The target was 3-deoxy-manno-octulosonate cytidylyltransferase from Pseudomonadota.

Target sequence: MANIHIVIPARLKSTRLPNKMLADIAGKPMIQRVYEQVTKSKFDSIIIATDSQKIKDIAKSFGAKVVLTRDDHQSGTDRIAEAVTKLGFADEDIVVNVQGDEPLIPIENIEQAAQLLIDKSEAVVSTLCEKITDVEDIYNPNNVKVVFDKNNYALYFSRASIPFERGFSEKEQINISEFFRHIGIYAYRVAFLKHYAELTVSPIEKYEALEQLKVLYNGYKIAIEQSAKSTPAGVDTLQDLEKVRKLFNV

Starting minibinder sequence: MFEGLTKEEKEYLLEKYKEYVSYVLSNAEFYAKNGWDDDGSETFTMEEIYEMFLEYVDEYLEEFKNQ

Structure prediction before any mutation:
Amino acid sequence: MANIHIVIPARLKSTRLPNKMLADIAGKPMIQRVYEQVTKSKFDSIIIATDSQKIKDIAKSFGAKVVLTRDDHQSGTDRIAEAVTKLGFADEDIVVNVQGDEPLIPIENIEQAAQLLIDKSEAVVSTLCEKITDVEDIYNPNNVKVVFDKNNYALYFSRASIPFERGFSEKEQINISEFFRHIGIYAYRVAFLKHYAELTVSPIEKYEALEQLKVLYNGYKIAIEQSAKSTPAGVDTLQDLEKVRKLFNV
Amino acid sequence: MFEGLTKEEKEYLLEKYKEYVSYVLSNAEFYAKNGWDDDGSETFTMEEIYEMFLEYVDEYLEEFKNQ
């Protein structure tokens, strides 16, 4: 039986919020809030993967298992691949990537991503989506749109508005029932992660700035389904942080 | 540094700068309370805070425009 591991990548360096992984949320650093959220369900292991000795020491102080990774990774996926290799996880095992800046991530969505990959033996990756309910979100390039087939395999991801709805020239006339936004939670087979760095780099990945397109480009399948719970945004701005702080201080 | 900005844009940036300074200082206080500041890596001068804030001015102005 495959084990399910949670890996929480945590870089010290941030862009807009200095040292955001260690920002205070009602007396605990953000990374601790994420860790505690994940521990509300049972997984075979929960690992923090970080490039920072300071984050490692702090995480050990609240009881987390931690792996130091290189500081020159260009993606969280490469950091997770290093962690998986260092920890010697079995090829048949599954890893779910939980971001260090998502203290409100629903456990149901983590469990769903893992189970979807178990159920879809032909996929190497699983992820989630949700229906778009606001027409403006269809045209927002910061929202990733996804189309998928009847068997829950992704066909394409794009910042463009996909699918194209013919016969409408005005936003107000668009039937939005078939538009889905990608939710950036992923589960991976350990076997796939171990070879991730060897995958052929894709020009379309660069055009879209979407790493998951490398998986499709190399002929692999991504399983996808509508999320069980609405996924709150991660913490990227001070406004995001203040919203999360209020929820914990109630 | 605010050349060519409207009064409203300048007021918005000033508000965001005050919030940014408050975040960095409260973060440093949190670190000190927990004993995480003993190597000096999590403390910033006011000049450093200002320079970091300047890197995000365009993002803040885009937020203001889209409100």

All structures and effects described here came from computation, and none was measured in an experiment.

In the first round, E19W/S41W made the binder inferior in predicted binding to the starting design, which remained the template. Binder E19, on helix 1, had only grazed target L238, and binder S41, in the loop, had only grazed target K54. The variant could not be placed reliably on the target, so the contacts of the tryptophans were unknown. Such large rings may have been hard to accommodate at the rim of the interface, but neither could be blamed individually.

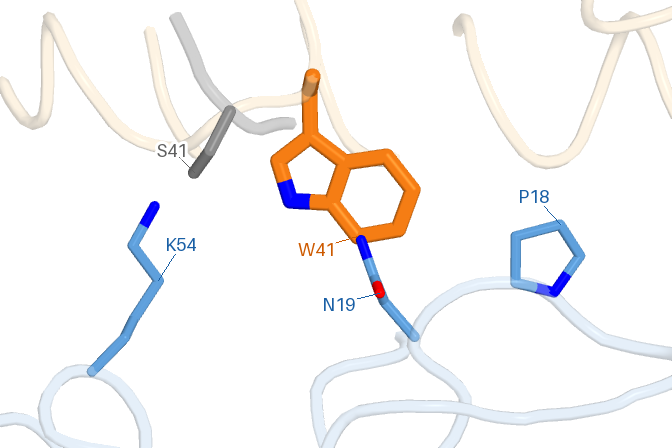
S41W is shown near target P18, N19 and K54, with the variant laid onto the earlier design's pose, the old side chain in gray, the new one in orange and target residues in blue. The close-ups each come from a single predicted structure, whose polar contacts are dashed; some don't hold up in repeat predictions, and the text doesn't count them.

Taken as a pair, Y23H/N27D appeared to disfavor binding in the model and was set aside. Binder Y23 had lain against target L17, P18, A23, L238 and L241 and hydrogen-bonded to the backbone of P18, whereas binder N27 had only skimmed the target loop around N19 and L22. No dependable binding mode emerged for the variant. Histidine is shorter and more polar than tyrosine and probably suited that nonpolar patch less well, although a new carboxylate near target D24 could also have contributed.

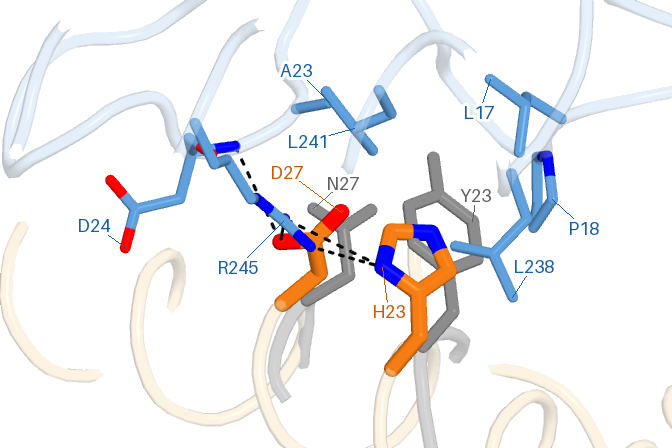
Y23H/N27D is shown with target L17, P18, A23, D24, L238 and L241.

Carrying Y23N alone, the design was predicted to be a weaker binder than the template, which was kept. Its placement was again uncertain, but this time the loss could be assigned to position 23. Asparagine can form hydrogen bonds, yet it presumably lacked both the reach to find the backbone of target P18 and the broad face to cover the surrounding leucines.

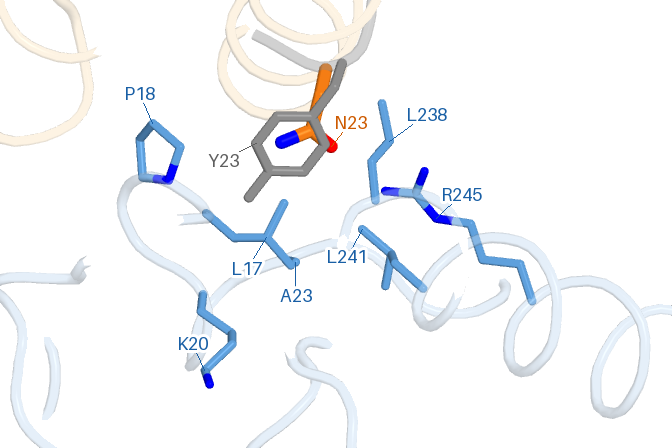
Y23N is shown among target L17, P18, A23, L238 and L241.

Swapped into the template, E59R did not appreciably alter computed binding and was not retained. Binder E59, on helix 2, had made only glancing contact with target R16, and the new arginine brought a positive charge close to that residue. One might have expected repulsion, but long, flexible side chains at an exposed edge can often turn toward solvent, which may be why it was tolerated.

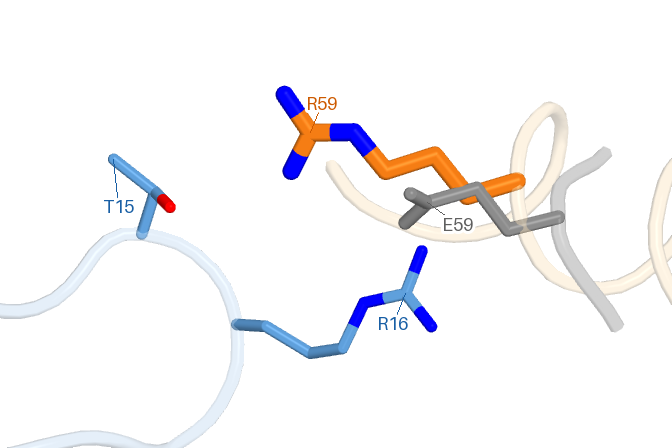
E59R is shown beside target T15 and R16.

Y56L appeared beneficial to predicted binding, and this variant became the template. The tyrosine, on binder helix 2, had rested against target T15 and R16 and hydrogen-bonded to their backbone. Leucine kept the packing and gave up the hydrogen bonding, and elsewhere the salt bridge from binder E42 to target K54 disappeared. The contacts therefore did not explain the gain, though leucine's strong preference for helices may have helped.

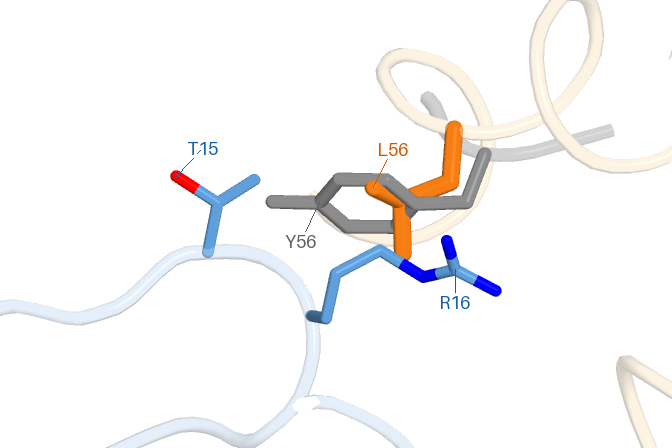
Y56L is shown against target T15 and R16.

In terms of modelled binding, W36A made the binder far inferior to the template, so the tryptophan stayed. From the binder loop, W36 had packed against target P29 and I58 while its backbone hydrogen-bonded to target K54. The alanine variant had no trustworthy placement. Since alanine offers the same backbone groups, the likely cause was removal of the indole, which covered nonpolar surface and may also have held the loop in shape.

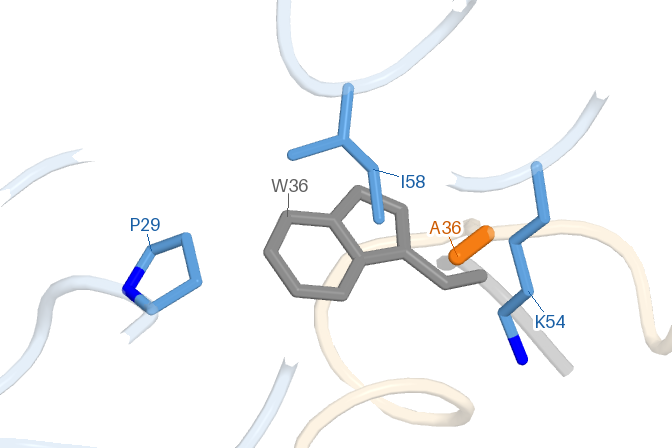
W36A is shown with target P29, K54 and I58.

Taken on its own, E42D appeared neutral for predicted binding and was not carried forward. In this template, binder loop residue E42 lay against target L12 and K54. The shorter aspartate stayed against K54 and formed a salt bridge with it but no longer packed against L12, and binder M52 lost its contact with target P18. The added charge pairing and the lost packing may have roughly cancelled.

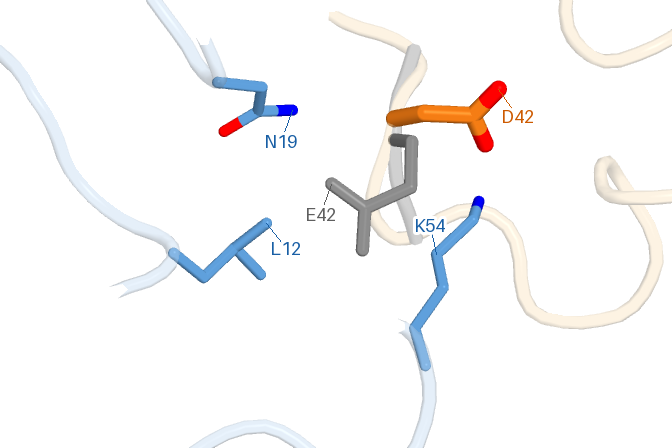
E42D is shown near target L12, N19 and K54.

Carrying Y23E/F30L, the design was expected to bind far more weakly than the template and was dropped. Both substitutions removed aromatic rings from binder helix 1: Y23 from the patch around target P18 and L238, and F30 from its seat on target D24, G27, K28 and P29. The model gave no convincing arrangement for the complex. Burying a carboxylate among nonpolar residues is costly, so Y23E was a plausible culprit, but this round could not separate its effect from that of F30L.

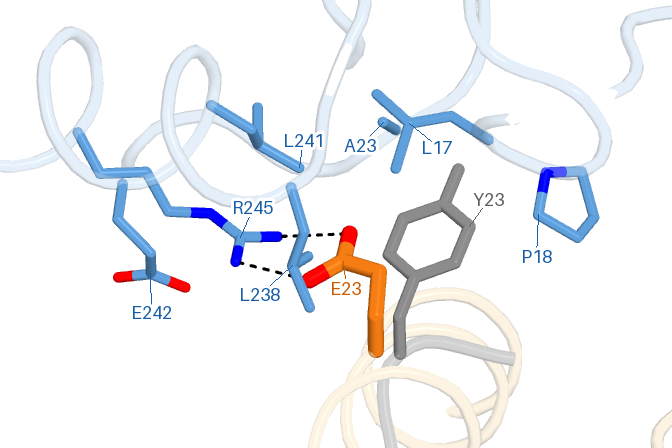
Y23E is shown with target L17, P18, A23, L238, L241, E242 and R245.

Introduced together, Y31I/L56E boosted predicted binding and gave the new template. On binder helix 1, isoleucine preserved the contact that Y31 had made with target L22. On helix 2, glutamate packed against target T15 and R16 as leucine had, while adding hydrogen bonds to T15 and the backbone of R16. Elsewhere, binder V24 settled against target P18, binder N27 hydrogen-bonded to the backbone of target N19, and the backbone of binder S41 also bonded to N19. The binder seemed to sit more snugly along this target loop, although neither substitution could take the credit alone.

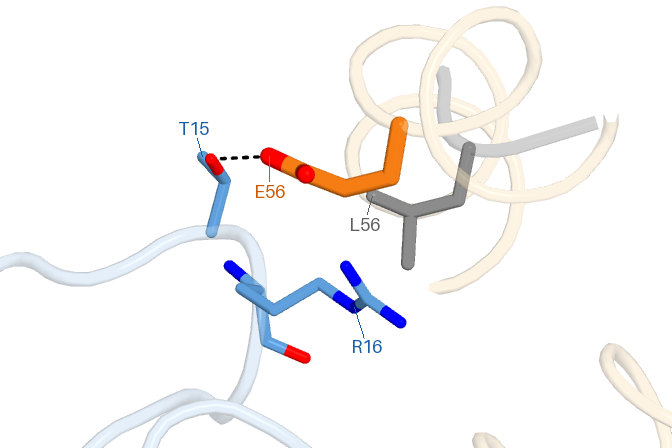
L56E is shown beside target T15 and R16.

In the next round, E42Y/Y60D left the binder inferior in computed binding, and the template was unchanged. Binder E42, which in this template again formed a salt bridge with target K54, gave way to a ring lying against target N19, L22 and K54. Binder Y60 had leaned on target R16, but aspartate found no lasting contact despite its complementary charge. The backbone hydrogen bonds from binder W36 to target K54 and from binder S41 to target N19 were also lost. Either the bulky tyrosine disturbed the loop or the helix missed its aromatic contact, and both may have mattered.

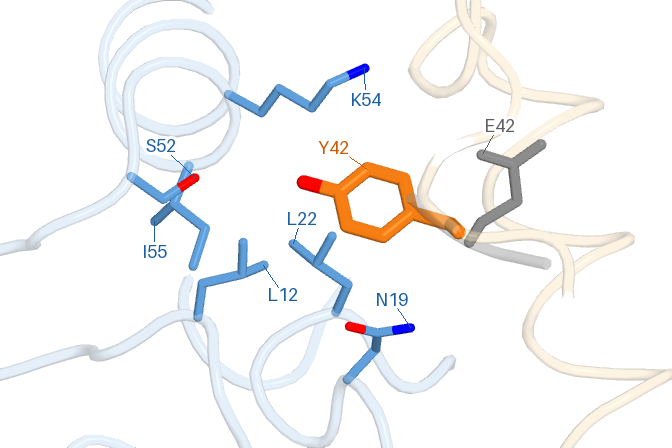
E42Y is shown among target L12, N19, L22 and K54.

By itself, E56H appeared to make no real difference to modelled binding, and glutamate was kept. Histidine reproduced the packing on target T15 and R16, along with the hydrogen bonds to T15 and the R16 backbone. This suggested that binder position 56 did not need a negative charge, even beside an arginine, and that another polar side chain of similar reach could serve.

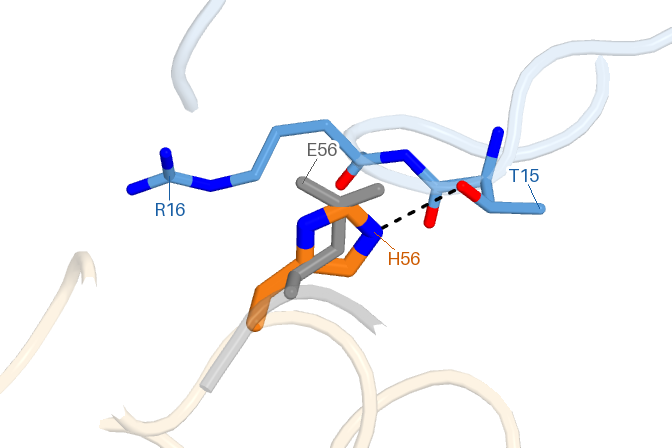
E56H is shown with target T15 and R16.

With E56P, the design was predicted to be a far weaker binder than the template and was discarded. Proline lost the glutamate's packing and hydrogen bonds at target T15 and R16, and only brushed R16. Binder Y20 now packed against that arginine, while binder S41 lost its backbone bond to target N19. Proline has no amide hydrogen and tends to bend a helix, so it probably disturbed helix 2 as well. Missing side-chain hydrogen bonds were unlikely to be the whole story, since leucine had done well here without them.

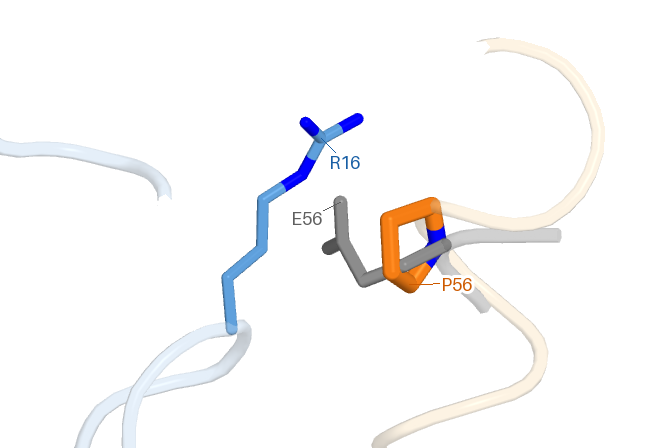
E56P is shown near target R16, with the old binder laid onto the new pose.

Swapped into the template, E42L greatly boosted predicted binding and was carried forward. The binder gave up the salt bridge from E42 to target K54, and leucine instead packed against target L12 and K54 while its backbone hydrogen-bonded to target N19. Binder I31 and F44 also closed in on N19, whereas binder S41 lost its hydrogen bonds to N19 and K54. Lysine has a long hydrocarbon stem, and together with L12 it probably offered a surface better suited to a compact nonpolar side chain than to either acid. Binder D39 still paired with the charge of target K54.

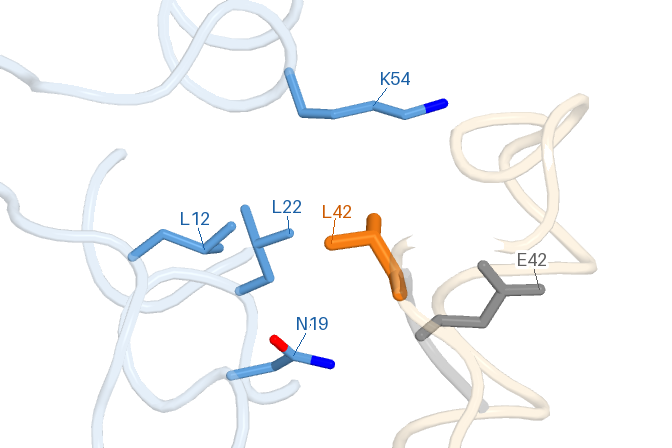
E42L is shown with target L12, N19, L22 and K54.

Y23T appeared severely detrimental to computed binding, so the template kept its tyrosine. Threonine retained contact with target L238 but lost L17, P18, A23 and L241, along with the hydrogen bond to the P18 backbone. The small, branched side chain presumably could not span the gap between the target's loop and helix, consistent with the poorer showing of every other variant that replaced binder Y23.

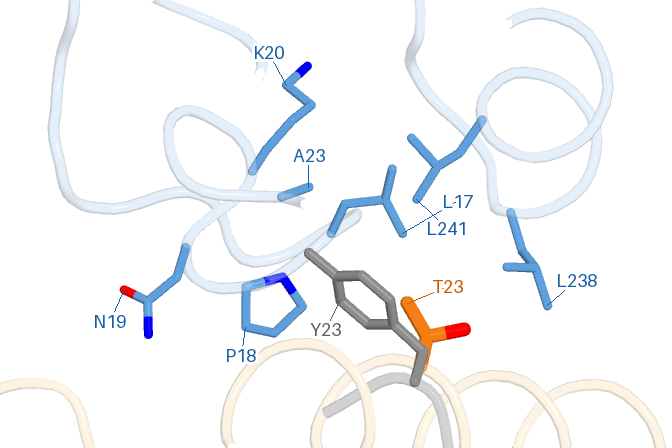
Y23T is shown among target L17, P18, A23, L238 and L241.

In terms of predicted binding, N27T/K65R left the binder on par with the template and was not adopted. Binder N27 had hydrogen-bonded to the backbone of target N19, whereas threonine only skimmed target P18, N19, L22 and A23. Position 65, on binder helix 2, made no persistent contact as either lysine or arginine. A salt bridge appeared between binder D37 and target K54, so the lost hydrogen bond may have been either minor or compensated.

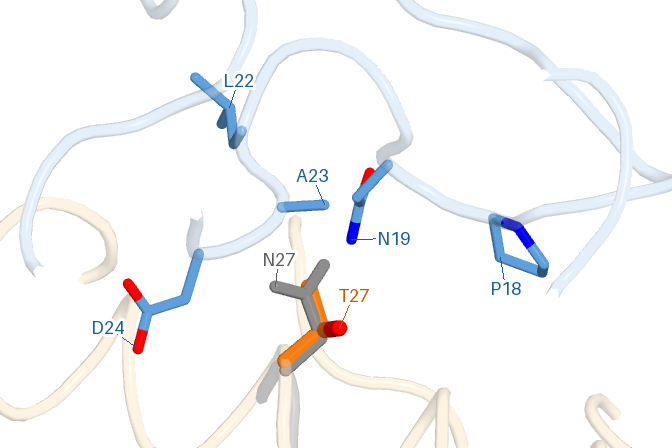
N27T is shown near target P18, N19, L22, A23 and D24.

The best design of the series was the template that emerged from the E42L round. It differed from the start by Y31I/E42L/Y56E, had a confidently modelled interface and was predicted to bind far better.

Final sequence: MFEGLTKEEKEYLLEKYKEYVSYVLSNAEFIAKNGWDDDGSLTFTMEEIYEMFLEEVDEYLEEFKNQ

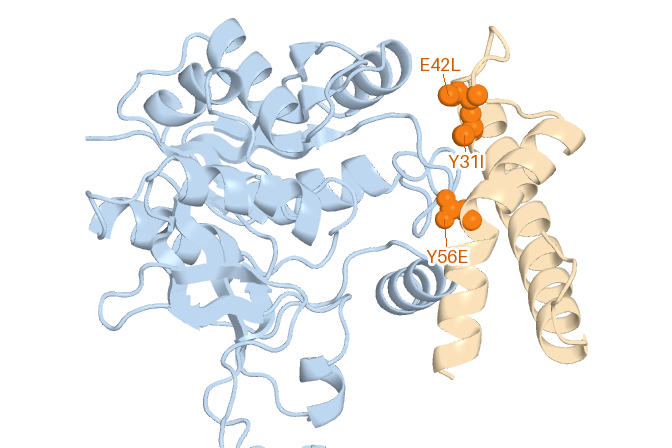
The whole final complex is shown with the target in pale blue, the binder in pale orange and the side chains that differ from the start as orange spheres.

Overall, the predictions favored a binder that gripped the target loop from T15 to P29 with both helices and the loop between them. The clearest anchors were aromatic: binder Y23, bridging target P18 and the helical L238 and L241, and binder W36, covering target P29 and I58. Binder F30 lay against target D24 and G27 to P29 but was never changed alone. Around these, binder Y20, V24, F44 and M52 surrounded target P18, and I31 met target N19 and L22.

At binder position 42, the predictions preferred leucine against target L12 and K54, with D39 supplying the salt bridge. At position 56, they favored a helix-compatible side chain that packed against target T15 and R16, with hydrogen-bonding glutamate and histidine doing about equally well. Binder E59, Y60 and E63 completed the surroundings of R16, although position 59 tolerated a charge reversal, and positions 27 and 65 tolerated mild changes made together. The changes to avoid, by these predictions, were smaller polar residues at 23, loss of the ring at 36 and proline at 56, as well as the combinations E19W/S41W and E42Y/Y60D.